An arginine sits on a strand near the start of the target chain, just beyond a loop rich in methionine and leucine, so this site offers a positive charge beside a greasy patch. The target is a gamma-glutamylcyclotransferase family protein from Diptera, possibly just one domain of it, and the binder is a 90-residue miniprotein. Every structure and outcome here comes from computational prediction, with nothing measured in an assay.

Target sequence: MLRMSARVFVYGTLKSGEPNHHWLTKKENGHARFLGRGTTAVKFPLVVGTRYNIPFLLARPGDGNNIHGEIYEVDEAMFSKLDQLEDYPNYYDREEQTIRTETDGTMQCWLYLIRNFPEKMLSKPQLSSYHNTPDQPYSENYADSRPEDLVEDD

Starting binder sequence: NDDKYEVYASVSKVIMPDENGNMRKYWIFEVTVYDAKTDELLAFVELHMYRDKKTGEVVSEIKGINTKIPKKEVYDILDKYAEELSKYVQ

Structure prediction before any mutation:
């Protein structure tokens, strides 16, 4: 049978070993197939909010780092579930970007990023790879928070 | 037989010049064929489609094929799904 699919590049809590990876493995959400690791061809700022330790990819192409992550082939049900998780298009937006794979090829993949963000976020440490840390672990308690509250002022 | 394979297709749109230098919109399908029982990747096809404005017909061109199964079998799979894929073409 034929299924329409999309490629999604995940760089944050959805990666293998990160807190939200289970969304990709739950069969009730749809189908996801790991295709490999990769790195964005275009640089982006990747920062972590200090209150809930949420990773944010900021839509300033050319700034920051080439971002490491994982590539998944997802069906329409899974892609819709990821849109729901990211609150697309209200909070995160998405776009296709070129991902350099570990095997010297490239793939066009969807990734989620924030286009409207406080400028001061650019002064946070900019990462090339996100990992949840035991010091300030990722928290799901942001569900009642306003979007501006997700990025703490230091 | 007919459930021997799982077939996935992703689609993207690109504007490129044709052979005369005129800009044309293409629908690029990346078609992946898996063994339905083992999930082994068996074939990958890059398929370009566009609508011919003079005839109104969808034109398709295979731009790449990588396969562990006979090419005839891949062509038969593509023919089976051609009409469904062409519905994405404006």
């Amino acid at each position: 049978m034929l299924r329409m699919s999309a490629r999604v590049f995940v760089y944050g809590t959805l990666k293998s070993g990160e807190p939200n990876h289970h969304w990709l493995t739950k069969k009730e959400n749809g189908h996801a197939r790991f295709l490999g690791r990769g790195t964005t061809a275009v640089k982006f700022p990747l920062v972590v909010g200090t209150r809930y330790n949420i990773p944010f990819l900021l839509a300033r192409p050319g700034d920051g780092n080439n971002i490491h992550g994982e590539i998944y082939e997802v069906d329409e049900a899974m892609f819709s579930k990821l849109d729901q998780l990211e609150d697309y298009p209200n909070y995160y937006d998405r776009e296709e970007q070129t991902i350099r794979t570990e095997t010297d090829g490239t793939m066009q993949c969807w990734l989620y990023l924030i286009r409207n963000f406080p400028e001061k976020m650019l002064s946070k440490p900019q990462l090339s790879s996100y990992h949840n840390t035991p010091d300030q672990p990722y928290s799901e308690n942001y569900a009642d928070s306003r979007p501006e509250d997700l990025v703490e002022d230091d | 037989n007919d459930d021997k394979y799982e077939v996935y297709a992703s689609v993207s749109k690109v504007i490129m010049p044709d052979e005369n230098g005129n800009m044309r919109k293409y629908w690029i399908f990346e078609v992946t064929v898996y063994d339905a029982k083992t999930d082994e990747l068996l074939a990958f096809v890059e398929l370009h489609m566009y609508r011919d404005k003079k005839t109104g017909e969808v034109v398709s061109e295979i731009k790449g094929i990588n396969t562990k199964i006979p090419k005839k079998e891949v062509y038969d799979i593509l023919d089976k799904y051609a009409e469904e894929l062409s519905k994405y073409v404006q």

That arginine is the target's Arg7, and it starts out in a salt bridge with binder Glu30. The binder's first strand pairs with the backbone of target Met1, Arg3 and Ser5, while its helix rests against target Met1, Leu2 and Met4. Each mutant is made from the current lead and compared with it.

The first mutant changes binder glycine 64 to serine and asparagine 66 to arginine, and predicted binding is stronger. Both lie on the fourth strand, and neither original residue holds a steady target contact. Ser64 still has none, but the longer Arg66 hydrogen-bonds to the backbone of target Asp104. Binder Ser10, Glu30 and Phe44 also gain contacts with target Arg7, while binder Tyr8 leaves target His31. Arginine's reach is a plausible explanation, though the mutations are not tested separately. Both enter the current lead.

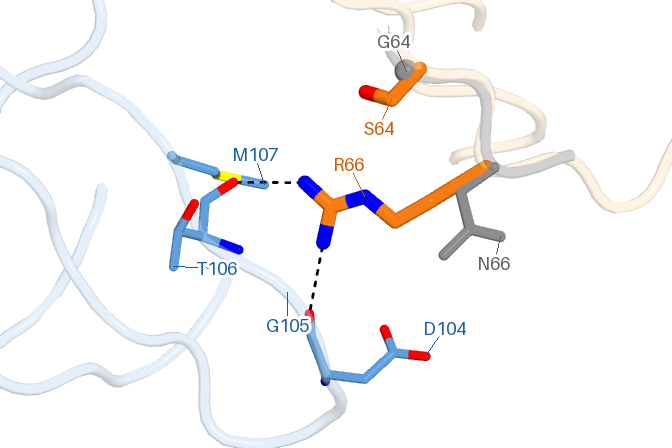
Asparagine 66 to arginine and glycine 64 to serine near target Asp104 to Met107, with the old binder overlaid on the new pose, old side chains gray, new ones orange and target residues blue. The close-ups each come from a single predicted structure, whose polar contacts are dashed; the description keeps to bonds found in a majority of the models.

Changing glutamate 84 to aspartate, in the binder's helix, leaves predicted binding about the same. Glutamate packs against target Leu2, whereas the shorter aspartate only grazes it, suggesting that this contact contributes little. The lead keeps glutamate.

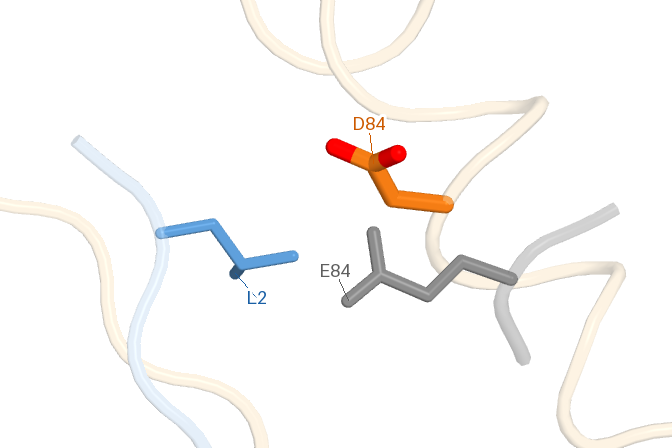
Glutamate 84 to aspartate beside target Leu2.

With binder tyrosine 81 changed to phenylalanine, the calculation shows no clear preference. The ring still lies against target Met1 and Leu2, but the hydrogen bond to the Met1 backbone goes with the hydroxyl, and binder Val7 loses its backbone bond to Met1 too. These bonds appear dispensable. Tyrosine stays.

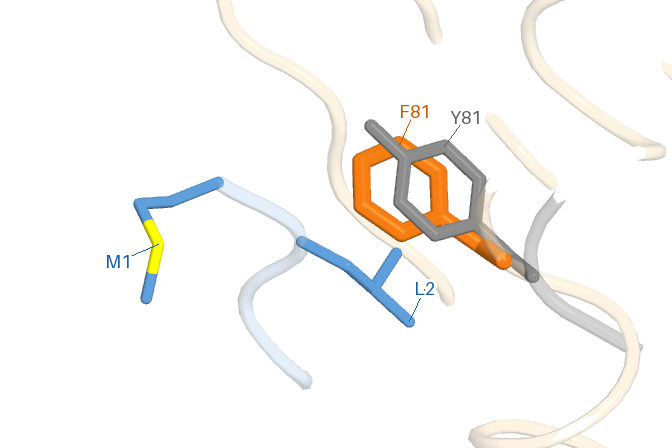
Tyrosine 81 to phenylalanine beside target Met1 and Leu2.

Glutamate 30 to lysine, together with glutamate 84 to tyrosine, gives a predicted loss. On the binder's second strand, Glu30 forms its salt bridge with target Arg7 and touches target Gln108, while Glu84 meets target Leu2. The mutant cannot be placed reliably on the target, so its contacts are unknown. Repulsion between lysine and Arg7 is a reasonable suspect, but the bulky tyrosine may also matter. Neither is kept.

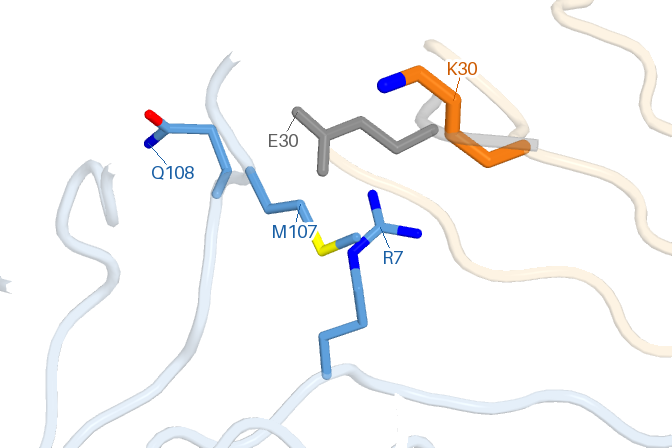
Glutamate 30 to lysine, with target Arg7, Met107 and Gln108.

A mutant combining phenylalanine 44 to leucine and methionine 49 to lysine, both on the binder's third strand, is predicted to bind better. Phe44 touches target Arg7 and Met107, but Leu44 touches only Met107, a suitably hydrophobic partner. Position 49 has no lasting target contact in either form. Elsewhere, binder Ser12 and Val14 settle against target Gln108 and binder Asp39 against target Arg33, while Arg66 loses its bond to target Asp104. The smaller leucine may let the sheet seat differently, although the credit cannot be divided. Both mutations join the current lead.

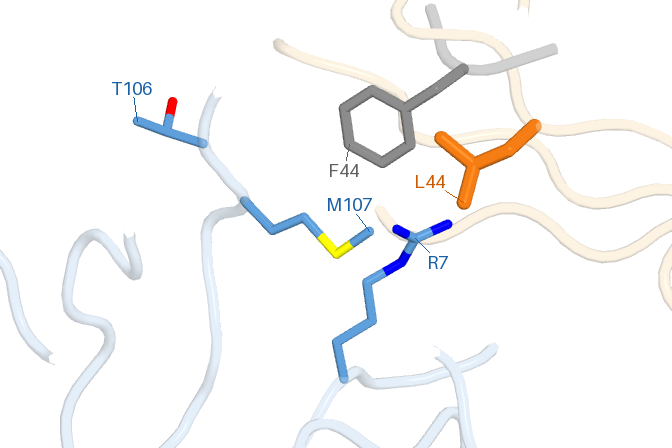
Phenylalanine 44 to leucine near target Arg7, Thr106 and Met107.

Binder glutamate 84 to lysine brings no real predicted change. Lysine's hydrocarbon stem lies against target Leu2 much as glutamate's does, and binder Val7 and Tyr8 gain hydrogen bonds to target Met1 and Arg3, respectively. Charge seems unimportant here, as one might expect beside a leucine. The lead is unchanged.

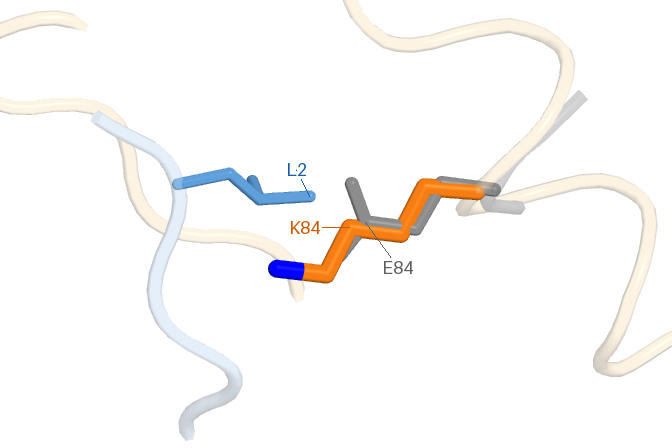
Glutamate 84 to lysine beside target Leu2.

Tyrosine 8 to arginine, on the binder's first strand, is neither favored nor disfavored by the calculation. Tyrosine lies against target Arg3, Ser5 and Glu73. Arginine keeps Arg3 and Glu73 and adds a hydrogen bond to target His31, but brings its positive charge close to that of Arg3. The salt bridge from binder Glu6 to target Arg33 also disappears. Gains and costs may cancel, and tyrosine is retained.

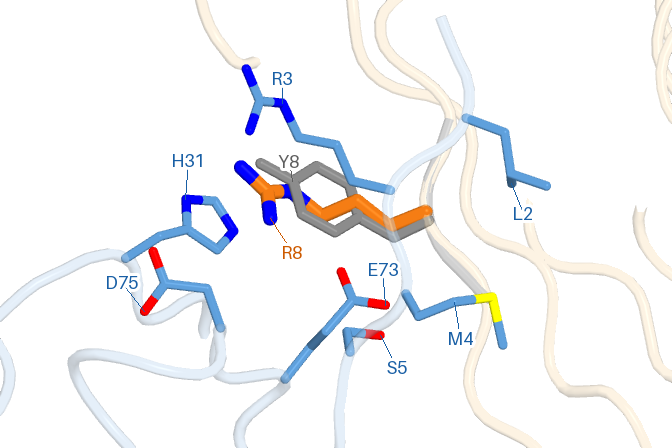
Tyrosine 8 to arginine among target Arg3, Ser5, His31, Glu73 and their neighbors.

When alanine 9 to glycine is paired with leucine 41 to methionine, predicted binding is weaker. On the binder's first strand, Gly9 preserves the backbone bonds to target Arg3 and Ser5 but lacks the methyl group that meets target Met4. In a binder loop, Met41 gives up leucine's faint contact with target Leu35. Binder Val7, Ser10 and Val14 lose contacts as well. Glycine's flexibility may loosen the pairing strand, though its effect is not isolated. Both are dropped.

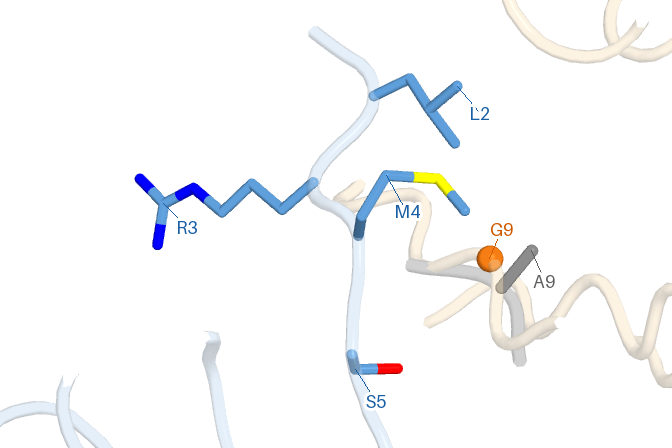
Alanine 9 to glycine beside target Leu2, Arg3, Met4 and Ser5.

The calculation disfavors binder alanine 9 to valine combined with glutamate 30 to arginine. Val9 keeps the strand pairing and touches target Leu2 as well as Met4, though binder Leu85 loses Leu2. Arg30 reaches target Thr106 and Met107, but replaces the salt bridge to target Arg7 with two positive charges side by side. Repulsion would fit the earlier lysine result, yet crowding by valine remains possible. Neither is carried forward.

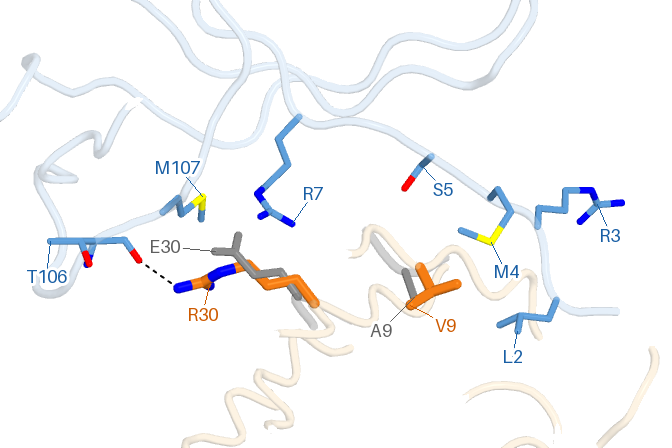
Alanine 9 to valine and glutamate 30 to arginine, with target Leu2 to Ser5, Arg7, Thr106 and Met107.

Serine 12 to arginine with arginine 66 to histidine produces a predicted loss. Ser12, on the binder's first strand, hydrogen-bonds to target Glu96 and touches Gln108. Arg12 leans on both but forms no salt bridge, despite the opposite charge of Glu96. His66 loses the hydrogen bond that Arg66 makes to target Thr103 in the current lead. Either lost bond could matter, and the lead stands.

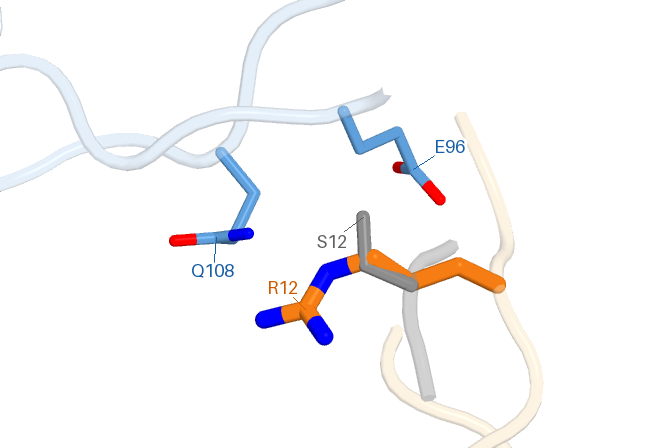
Serine 12 to arginine beside target Glu96 and Gln108.

For leucine 85 to valine, in the binder's helix, predicted binding holds roughly level. The shorter side chain hardly reaches target Leu2, and binder Tyr81 loses its hydrogen bond to the Leu2 backbone. The neighboring packing apparently suffices. Leucine remains.

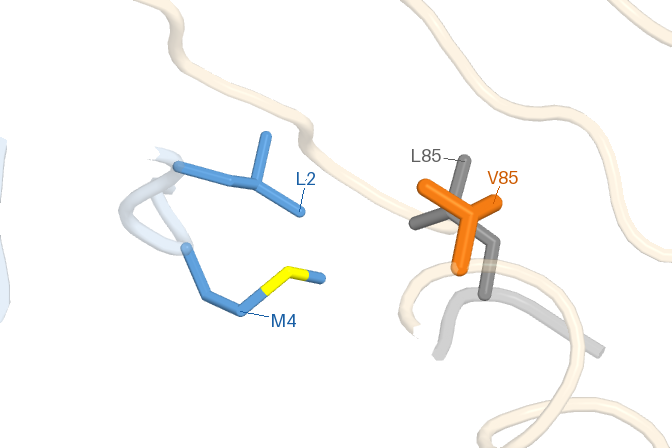
Leucine 85 to valine near target Leu2 and Met4.

Changing glutamate 6 to asparagine and leucine 44 to lysine makes predicted binding much weaker. On the binder's first strand, Asn6 gives up the salt bridge with target Arg33 and only brushes target Met1. Lys44 no longer packs against target Met107, and binder contacts with target Glu73 and Glu96 are lost too. The Arg33 bridge also vanished in the Arg8 mutant without a net penalty, which casts suspicion on placing a charge at hydrophobic position 44, but does not settle the cause. Both are discarded.

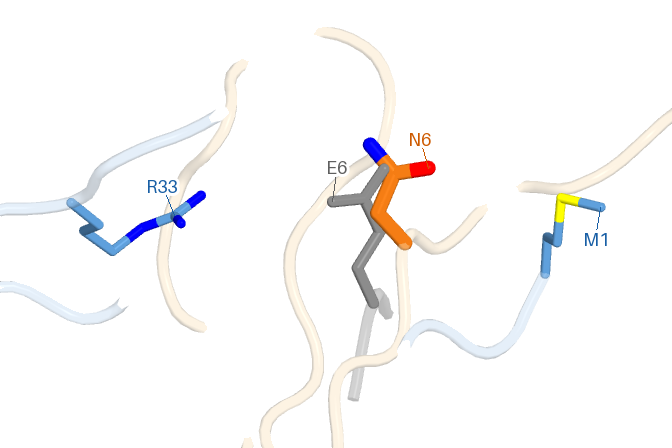
Glutamate 6 to asparagine, with target Met1 and Arg33.

The mutant carrying valine 11 to phenylalanine and arginine 66 to tyrosine is predicted to bind worse. On the binder's first strand, Phe11 packs against target Met4, which valine scarcely reaches. Tyr66, like histidine before it, makes no steady contact and forfeits the bond to target Thr103. The two results suggest that arginine suits position 66, although each involves a second mutation. The lead stays as it is.

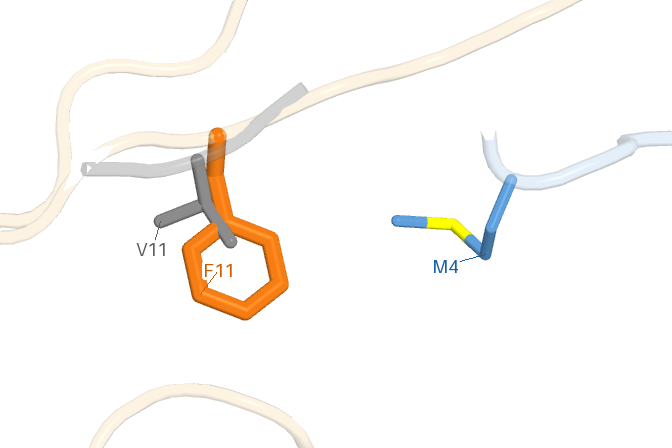
Valine 11 to phenylalanine beside target Met4.

Binder glutamate 30 to tyrosine yields a large predicted gain. The salt bridge with target Arg7 is gone, but tyrosine packs against both Arg7 and target Met107 and hydrogen-bonds to the backbone of target Gln108. An aromatic ring can interact favorably with arginine's flat, charged end and with methionine. That probably outweighs an exposed salt bridge, while avoiding the repulsion expected of lysine or arginine. This single mutation joins the current lead.

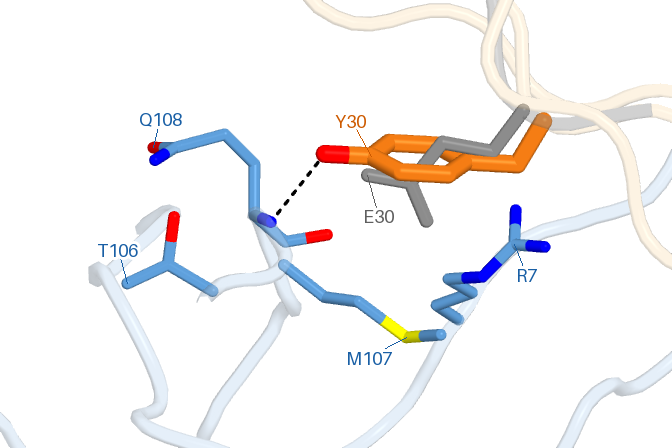
Glutamate 30 to tyrosine among target Arg7, Thr106, Met107 and Gln108.

Binder leucine 85 to proline is disfavored by the calculation. Proline has little contact with target Leu2, and binder Tyr81 loses its bond to the Leu2 backbone. Valine does the same without penalty, so the contacts do not explain the difference. More likely, proline distorts the helix because it lacks a backbone amide hydrogen. Leucine is kept.

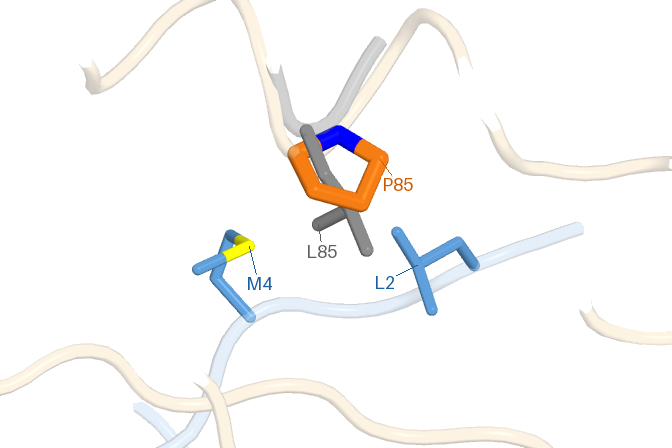
Leucine 85 to proline near target Leu2 and Met4.

The best design overall is the Tyr30 mutant, which also carries Leu44, Lys49, Ser64 and Arg66. Its interface is confidently modelled, and its predicted binding is much stronger than that of the starting binder.

Final binder sequence: NDDKYEVYASVSKVIMPDENGNMRKYWIFYVTVYDAKTDELLALVELHKYRDKKTGEVVSEIKSIRTKIPKKEVYDILDKYAEELSKYVQ

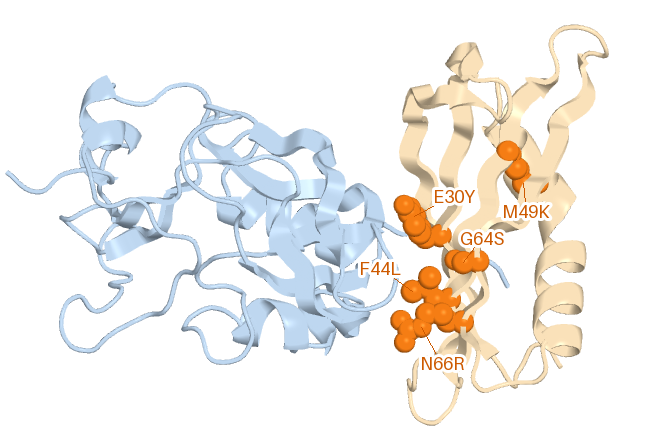
The whole final complex, with the target pale blue, the binder pale orange and side chains that differ from the start as orange spheres.

On this target, the predictions favor a binder strand that pairs with the backbone of target Arg3 and Ser5, with alanine at binder position 9 against target Met4. The clearest preference is for tyrosine at binder position 30, spanning target Arg7 and Met107. Paired mutations lend less certain support to leucine at 44 against Met107, serine at 12 for target Glu96, and arginine at 66, which forms a salt bridge with target Asp104 in the final model. The helix covering target Met1, Leu2 and Met4 tolerates phenylalanine at 81, either charge at 84 and valine at 85. The calculation argues against proline at 85 and, more tentatively, against positive charge at 30 or 44 and glycine at 9.